# Mutating a minibinder against a DsrE family protein

The target was a DsrE family protein from Anaerobiospirillum, or possibly one domain of it. Its binding site combined a largely hydrophobic helix, nearby charged side chains and a strand available for backbone hydrogen bonding.

Target sequence: MKESFIINCPATLTHGHQSLIDMIASVEDKRTICALIFMGAAAPIAAANTSMLSNCFGPQSAMTSDDMEKIHKLTKLYQKLALDHGAKLLVCGKAARSRGLTEQSMLAEGFEFSGYMEILALLNRKDEKVITW

Starting binder, 63 residues: NLVKKADRLLKKGYELRDEYLAQGKKMTPKLAKKVDKLEDQQEKVVYKMIDAGMAERNHPTHP

Folding the sequences together gives this model.
């Protein structure tokens, strides 16, 4: 059975993302993972670099360059994880646009925009398992 | 129920895609408004389906 992950964990909650990465890395059959879909506050994970990531939080954010670097390391870990499993990396277009990620060039390599129609179809399917994080 | 509502919103999505293609892939202001409204409706149902447990939930530790 193929599995997909809807990732709602805020980008700032880095331990939550590390736990998910570790769990997916332990999956014996790498071809069972279909997609990693970043929604809501997880959308900054898809940012191409720390500058784009910083813009996701706005000018009044108290986050430091070290904070941005920690989050962007998760981006790279997810990229490797998706490559290893042959999984899609998707970011919710609405969540990304609201945070300033409006063009493909603003996304890290491998990430693509997804619409709510694709997510809704995924949740409504009976032959795939969806896990939220 | 949520499954039937999800099916209706998916059908509307395909109808708007067909309209887009029939207009030569032109995103007119009228079509863009329809798409935006539908996306909002789809978002609401997606979150309701998640809250109703239609996806297996794993909860990360919060600070």
């Amino acid at each position: 059975m193929k599995e997909s992950f809807i990732i709602n964990c805020p980008a700032t909650l880095t331990h939550g993302h590390q736990s998910l990465i570790d769990m997916i890395a332990s999956v014996e059959d790498k071809r069972t993972i279909c997609a990693l879909i970043f929604m809501g506050a997880a959308a900054p994970i898809a940012a191409a670099n720390t500058s784009m990531l910083s813009n996701c939080f706005g000018p009044q954010s108290a986050m430091t360059s070290d904070d941005m670097e920690k989050i962007h390391k998760l981006t790279k870990l997810y990229q490797k994880l998706a490559l290893d499993h042959g999984a899609k990396l998707l970011v919710c277009g609405k969540a990304a646009r609201s945070r300033g990620l409006t063009e493909q060039s603003m996304l890290a390599e491998g990430f693509e925009f997804s619409g709510y129609m694709e997510i809704l179809a995924l949740l409504n399917r009976k032959d795939e398992k969806v896990i939220t994080w | 129920n949520l499954v039937k509502k999800a099916d209706r919103l998916l059908k509307k999505g395909y109808e708007l895609r067909d309209e887009y293609l029939a207009q030569g892939k032109k995103m007119t202001p009228k079509l863009a408004k329809k798409v935006d409204k539908l996306e909002d409706q789809q978002e609401k149902v997606v979150y309701k389906m998640i809250d109703a447990g239609m996806a297996e939930r794993n909860h990360p530790t919060h600070p």

The binder's two helices met the target's helical stretch from Y116 to N124, while its trailing loop followed the target strand from K129 to W133. Every structure and binding outcome here came from computation, not measurement. Each trial mutated the working design, meaning the best one so far.

## Trial 1: D7→K/D40→T

Basically, D7→K/D40→T pushed predicted binding downward. In the binder's first helix, D7 had hydrogen-bonded to target N124, and in the second, D40 had formed a salt bridge with target K94. Lysine reversed one charge and threonine removed the other. Either change could have hurt, but the variant could not be placed reliably on the target, and it was dropped.

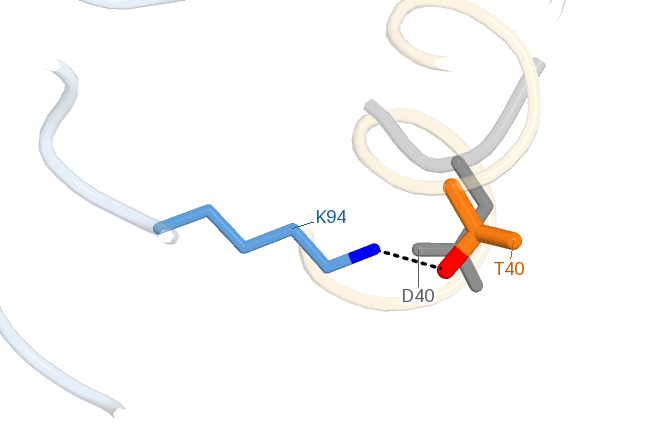
D40→T beside target K94, with the old side chain in gray, the new one in orange and target residues in blue. Dashes in these pictures mark polar contacts in a single prediction; a bond that most other predictions lack is treated as absent in the text.

## Trial 2: A6→M/E43→L

Relative to the working design, A6→M/E43→L was predicted to bind far worse. First-helix A6 had rested on target L120, while second-helix E43 had lain against target K94 and Y116, making a salt bridge and a hydrogen bond respectively. Leucine could supply neither bond, and methionine may have crowded L120. With no trustworthy structure, the causes remained uncertain. Neither mutation was kept.

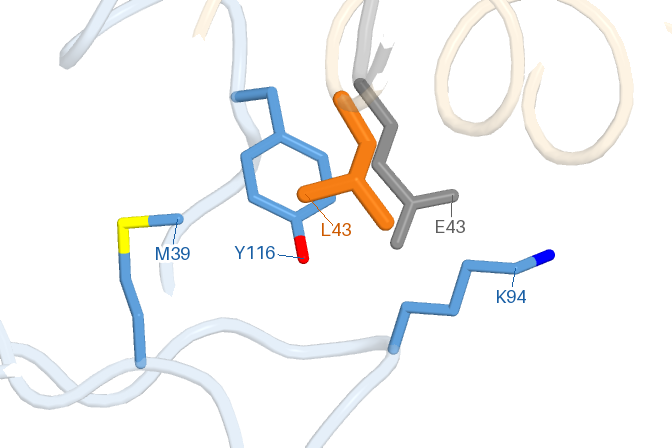
E43→L with target M39, K94 and Y116.

## Trial 3: Y14→L/M54→F

The Y14→L/M54→F variant showed essentially unchanged binding in the prediction. Leucine took over the first-helix tyrosine's contact with target M117, suggesting that an aromatic ring was unnecessary there. In the loop, phenylalanine only grazed target L123, as methionine had. Binder E39 gained contact with target Y116, and binder I50 with target L123, without evident benefit. The starting design stayed.

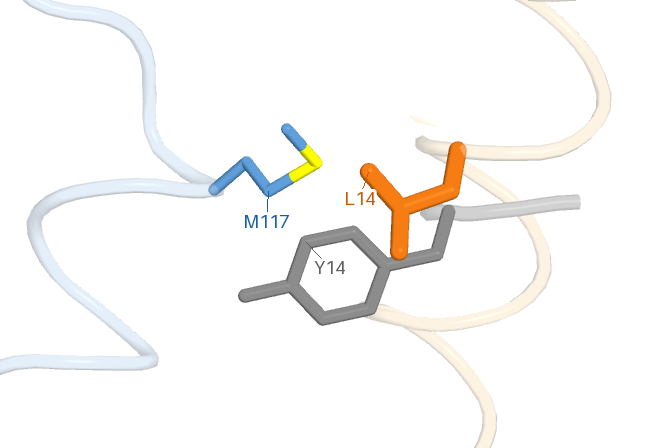
Y14→L beside target M117.

## Trial 4: G13→L/R57→P

The G13→L/R57→P variant showed reduced predicted binding to the target and was discarded. First-helix G13 had only brushed target M117, as loop residue R57 had target T132, so the old contacts explained little, and no dependable new pose emerged. Leucine may have lacked room, or proline may have distorted the loop where it paired with the target strand.

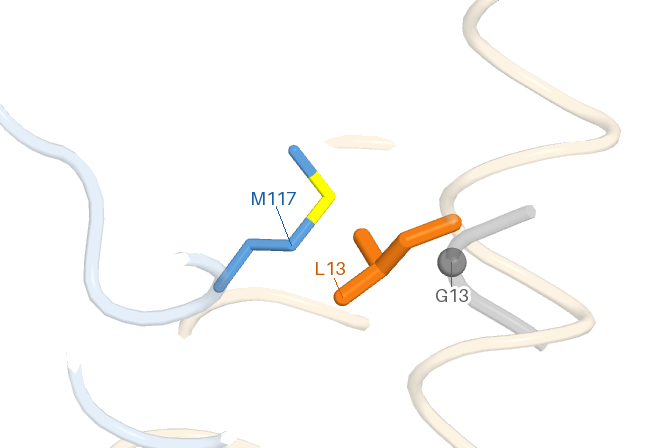
G13→L beside target M117.

## Trial 5: A6→W/E43→Q

For the A6→W/E43→Q variant, the computed affinity declined. Glutamine preserved the size and hydrogen-bonding ability of binder E43, but not the charge that paired with target K94. Tryptophan put a bulky ring where alanine had fitted against target L120. Lost charge and crowding were both plausible causes, though the bound arrangement was uncertain. The pair was rejected.

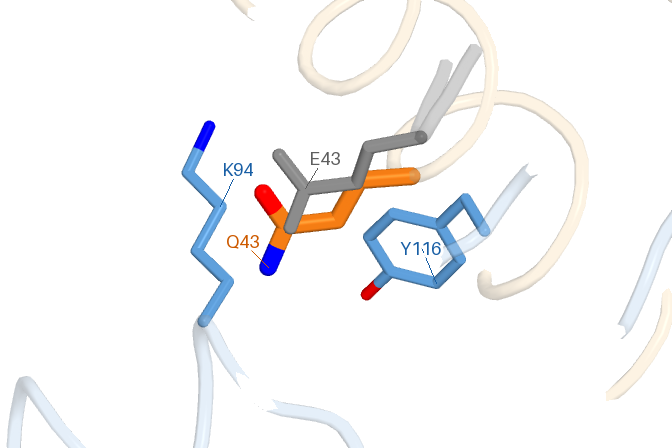
E43→Q with target K94 and Y116.

## Trial 6: V46→F/I50→L

V46→F/I50→L pushed modelled binding downward. Both positions lay in the second helix, V46 nestled among target Y116, I119, L120 and L123, and I50 against target I6 and T132. The replacements were still hydrophobic, which pointed to size or shape as the problem, although no reliable structure showed where. The working design was unchanged.

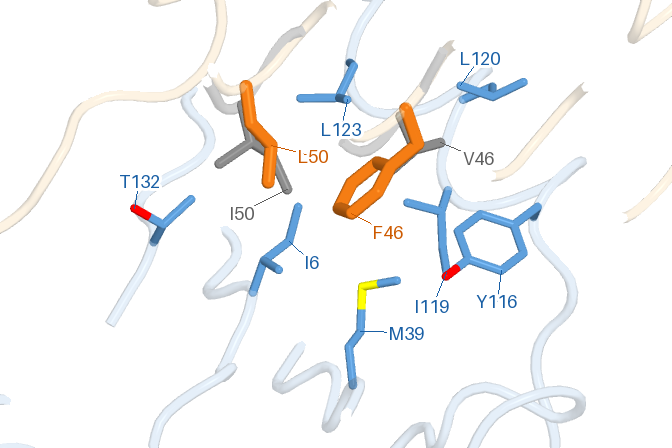
V46→F/I50→L among target I6, M39, Y116, I119, L120, L123 and T132.

## Trial 7: D40→W

Relative to the working design, D40→W was expected to bind about the same, and it was not adopted. Tryptophan gave up the salt bridge with target K94 and made only glancing contact there. That bridge therefore looked dispensable, which shifted suspicion for trial 1 toward D7→K, although threonine had not been tested alone.

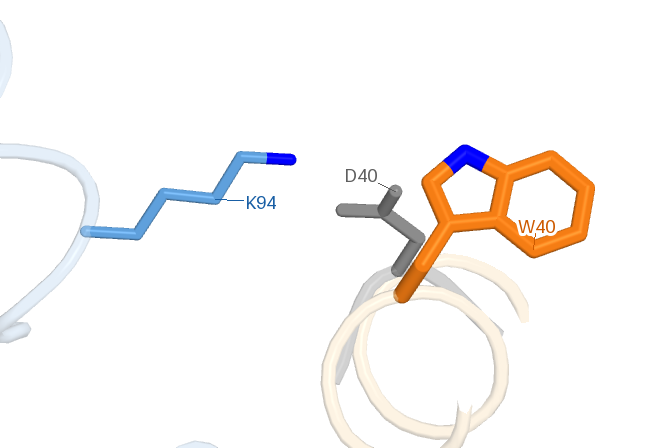
D40→W beside target K94.

## Trial 8: E43→D/I50→V

The E43→D/I50→V variant showed poorer predicted binding and was set aside. Each mutation preserved the chemistry but removed a carbon. Aspartate may have fallen short of target K94 and Y116, and valine may have left a gap beside target I6 and T132. Without a credible pose or separate tests, neither explanation could be preferred.

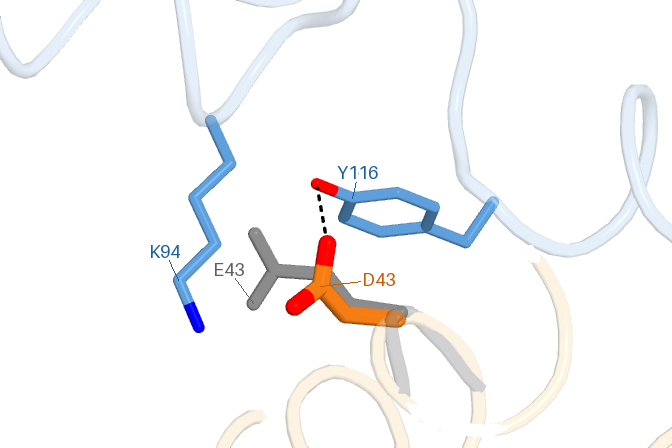
E43→D with target K94 and Y116.

## Trial 9: V3→S/N58→L

The V3→S/N58→L variant showed improved computed binding to the target and became the working design. Early in the first helix, serine hydrogen-bonded to target N124, which valine had scarcely reached. In the loop, leucine kept asparagine's backbone bond to target T132 and its contact with W133, and added hydrophobic packing on I131.

Elsewhere, binder Y47 gained a hydrogen bond to target N8, while binder Q42 lost its packing on target M117 and its bond to that residue's backbone. Either mutation, or both, could have supplied the gain.

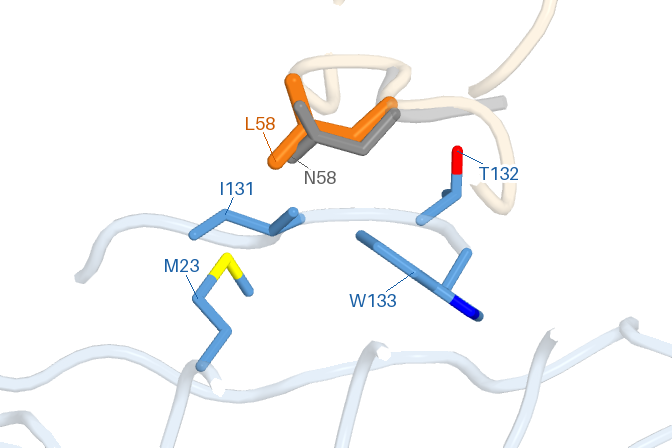
N58→L with target M23, I131, T132 and W133.

## Trial 10: L58→K

For the L58→K variant, the predicted affinity held steady. Lysine still lay against target I131 and W133 and kept the backbone bond to T132. Its long hydrocarbon stem probably stood in for leucine, as can happen when the charged tip remains in water. The working design retained L58.

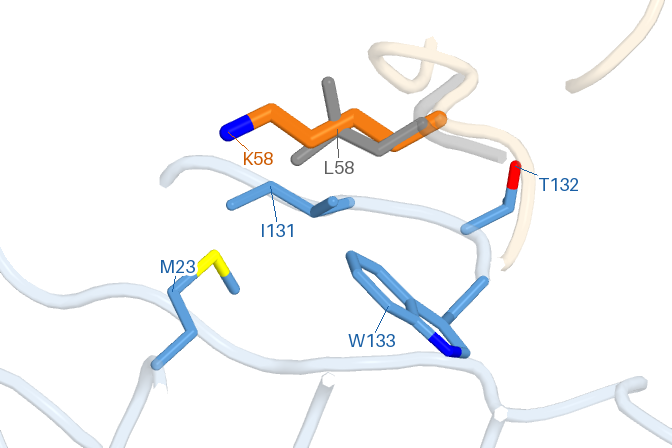
L58→K with target M23, I131, T132 and W133.

## Trial 11: D40→V

Basically, D40→V left predicted binding where it was. Valine lost the salt bridge and hardly met target K94. Binder L9 and Q42 picked up contacts with target L120 and M117 respectively, while binder Y47 lost its bond to target N8. As with tryptophan, the charge at position 40 seemed unnecessary, but the mutation was not carried forward.

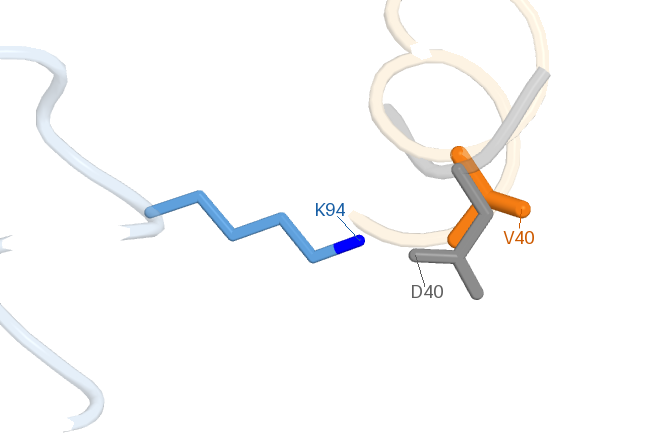
D40→V beside target K94.

## Trial 12: P63→Q

Relative to the working design, P63→Q was predicted to bind about equally well. Neither proline nor glutamine made lasting contact with the target from the binder's last position, which probably explained the indifference. Proline stayed.

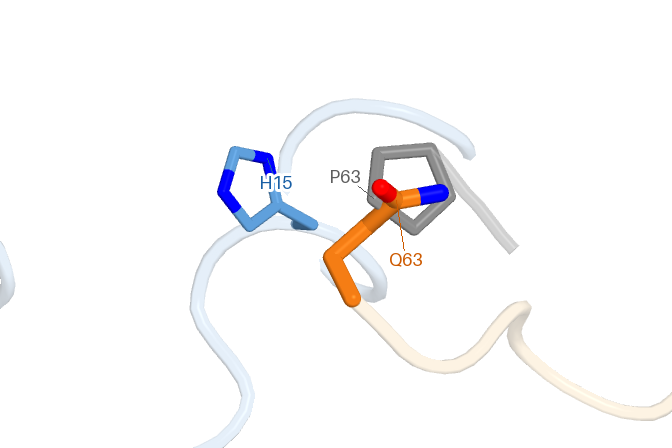
P63→Q with target H15, the old binder laid onto the new pose.

## Trial 13: Q42→A

The Q42→A variant showed better modelled binding and became the working design. Glutamine in the second helix had leaned on target L120, whereas alanine sat against target Y116 and M117. Binder A6, L9 and L38 gained contacts with target N124, L120 and M117 respectively.

There were losses too: binder S3's hydrogen bond to target N124, Y14's contact with target M117 and E39's salt bridge with target R97. This lone mutation earned the credit, plausibly because a smaller side chain let the binder's helices settle more snugly on the target helix.

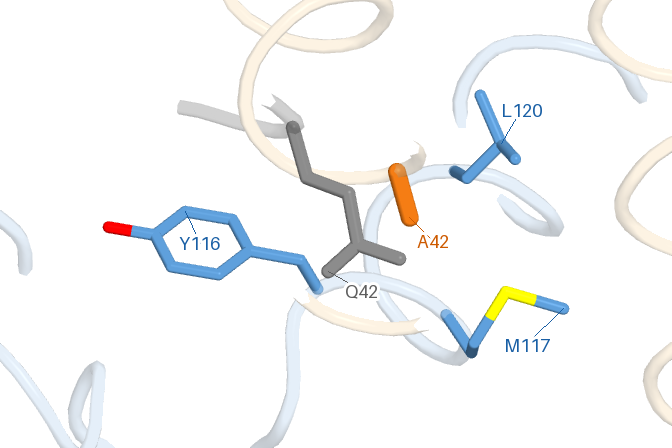
Q42→A with target Y116, M117 and L120.

## Trial 14: V46→F/E56→P

The V46→F/E56→P variant showed roughly unchanged predicted binding to the target and was not kept. Phenylalanine retained target Y116, I119 and L123, left L120, and reached I6 and M39. In the loop, proline kept the backbone bond to target T132 but lost the packing and salt bridge with K129. It also lost the backbone bond to target V130, consistent with its lack of an amide hydrogen.

Binder S3 and A55 gained hydrogen bonds to target N124 and T132, while binder L10, Y47 and P60 lost contact with target L120, M39 and C9 respectively. Gains and losses may have cancelled. Phenylalanine was tolerated in this setting, so trial 6 could not be blamed simply on its bulk.

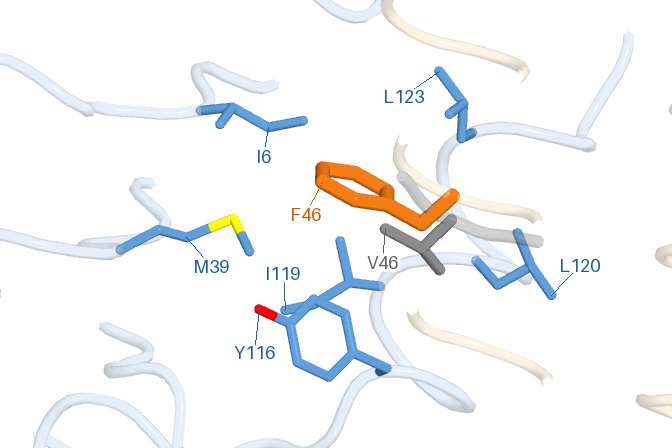
V46→F among target I6, M39, Y116, I119, L120 and L123.

## Trial 15: D7→G/V45→R

For the D7→G/V45→R variant, the computed affinity declined steeply. Glycine removed the side chain that bonded to target N124 and may have loosened the first helix. Arginine put a long, charged group where second-helix V45 had covered hydrophobic target L120. Either could have been damaging, but the complex was too uncertain to tell. Both were discarded.

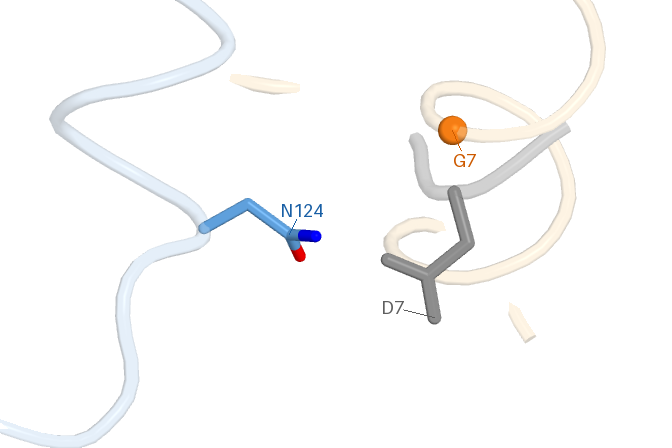
D7→G beside target N124, with the variant laid onto the earlier design's pose.

## Trial 16: Y47→I/M54→F

Y47→I/M54→F pushed predicted binding upward, and both mutations entered the working design. Second-helix Y47 had touched target M39 and Y116 and hydrogen-bonded to the latter, yet isoleucine made no persistent contact. Loop residue F54 skimmed target L123 and V130, where methionine had by then had no stable contact.

Binder S3 regained its bond to target N124, and binder I50 came against target L123. A subtle repositioning may have helped, but the mutated residues' own contacts did not explain the gain. M54→F had also appeared in the neutral trial 3, and neither mutation was tested alone.

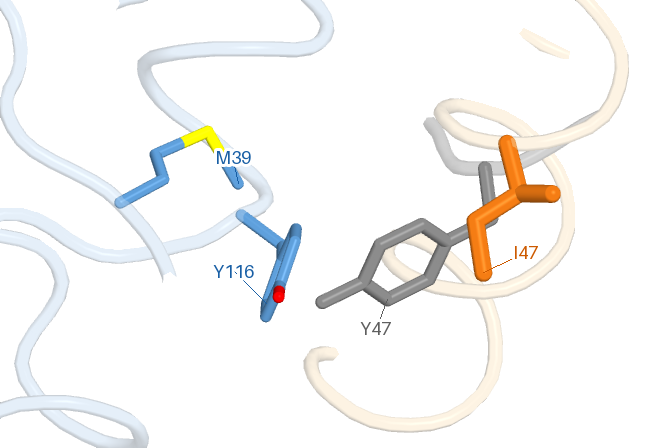
Y47→I with target M39 and Y116.

## Trial 17: L21→A/V45→L

Relative to the working design, L21→A/V45→L was expected to bind about the same. First-helix position 21 made no sustained target contact with either side chain. Leucine at 45 rested on target L120 as valine had, suggesting room for a somewhat larger hydrophobic residue. The pair was not adopted.

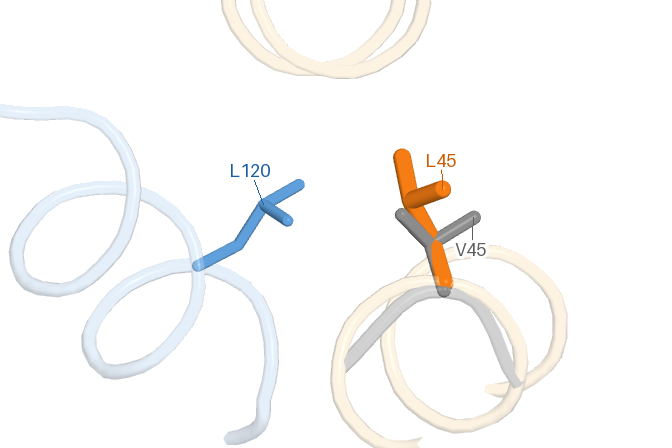
V45→L beside target L120.

## The final design

The best design came from trial 16 and carried V3→S/Q42→A/Y47→I/M54→F/N58→L. It was predicted to bind far better than the start, with a confidently modelled interface.

Final sequence: NLSKKADRLLKKGYELRDEYLAQGKKMTPKLAKKVDKLEDQAEKVVIKMIDAGFAERLHPTHP

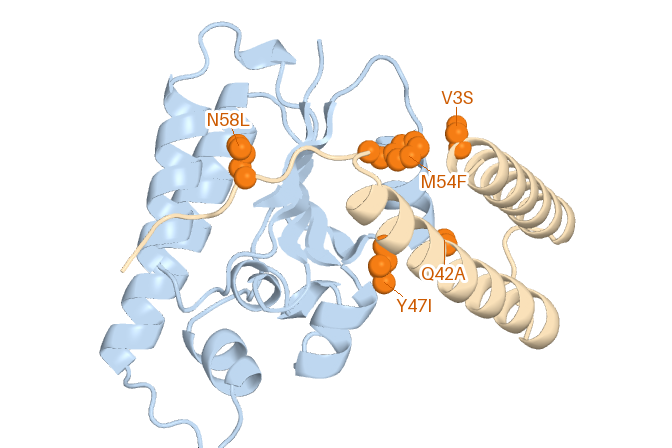
The whole final complex, with the target in pale blue, the binder in pale orange and side chains that differ from the start as orange spheres.

## What this target wants from a binder

The predictions favored close hydrophobic packing on the target helix from Y116 to L123, supplied by binder A6, L9, L10, L38, A42, V45, V46, M49 and I50. The clearest lesson was the preference for small alanine over glutamine at 42. Position 45 accepted valine or leucine, and 46 tolerated phenylalanine in one setting.

Around that core, the favored design had polar partners: binder S3 and D7 for target N124, binder E43 for target K94, and binder E39 for the backbone of target Y116 and M117. Its loop paired with target V130 and T132 through the backbones of E56 and L58. Leucine or lysine at 58 covered target I131 and W133, with binder P60 also against W133. Binder positions 14, 21, 40 and 63 tolerated the replacements in the neutral trials.

The predictions argued against replacing binder D7, shortening or neutralizing E43, swapping I50 for leucine or valine, adding bulk at 6 or 13, and placing arginine at 45 or proline at 57. Each of those warnings came from paired mutations, so the individual causes remained inferences.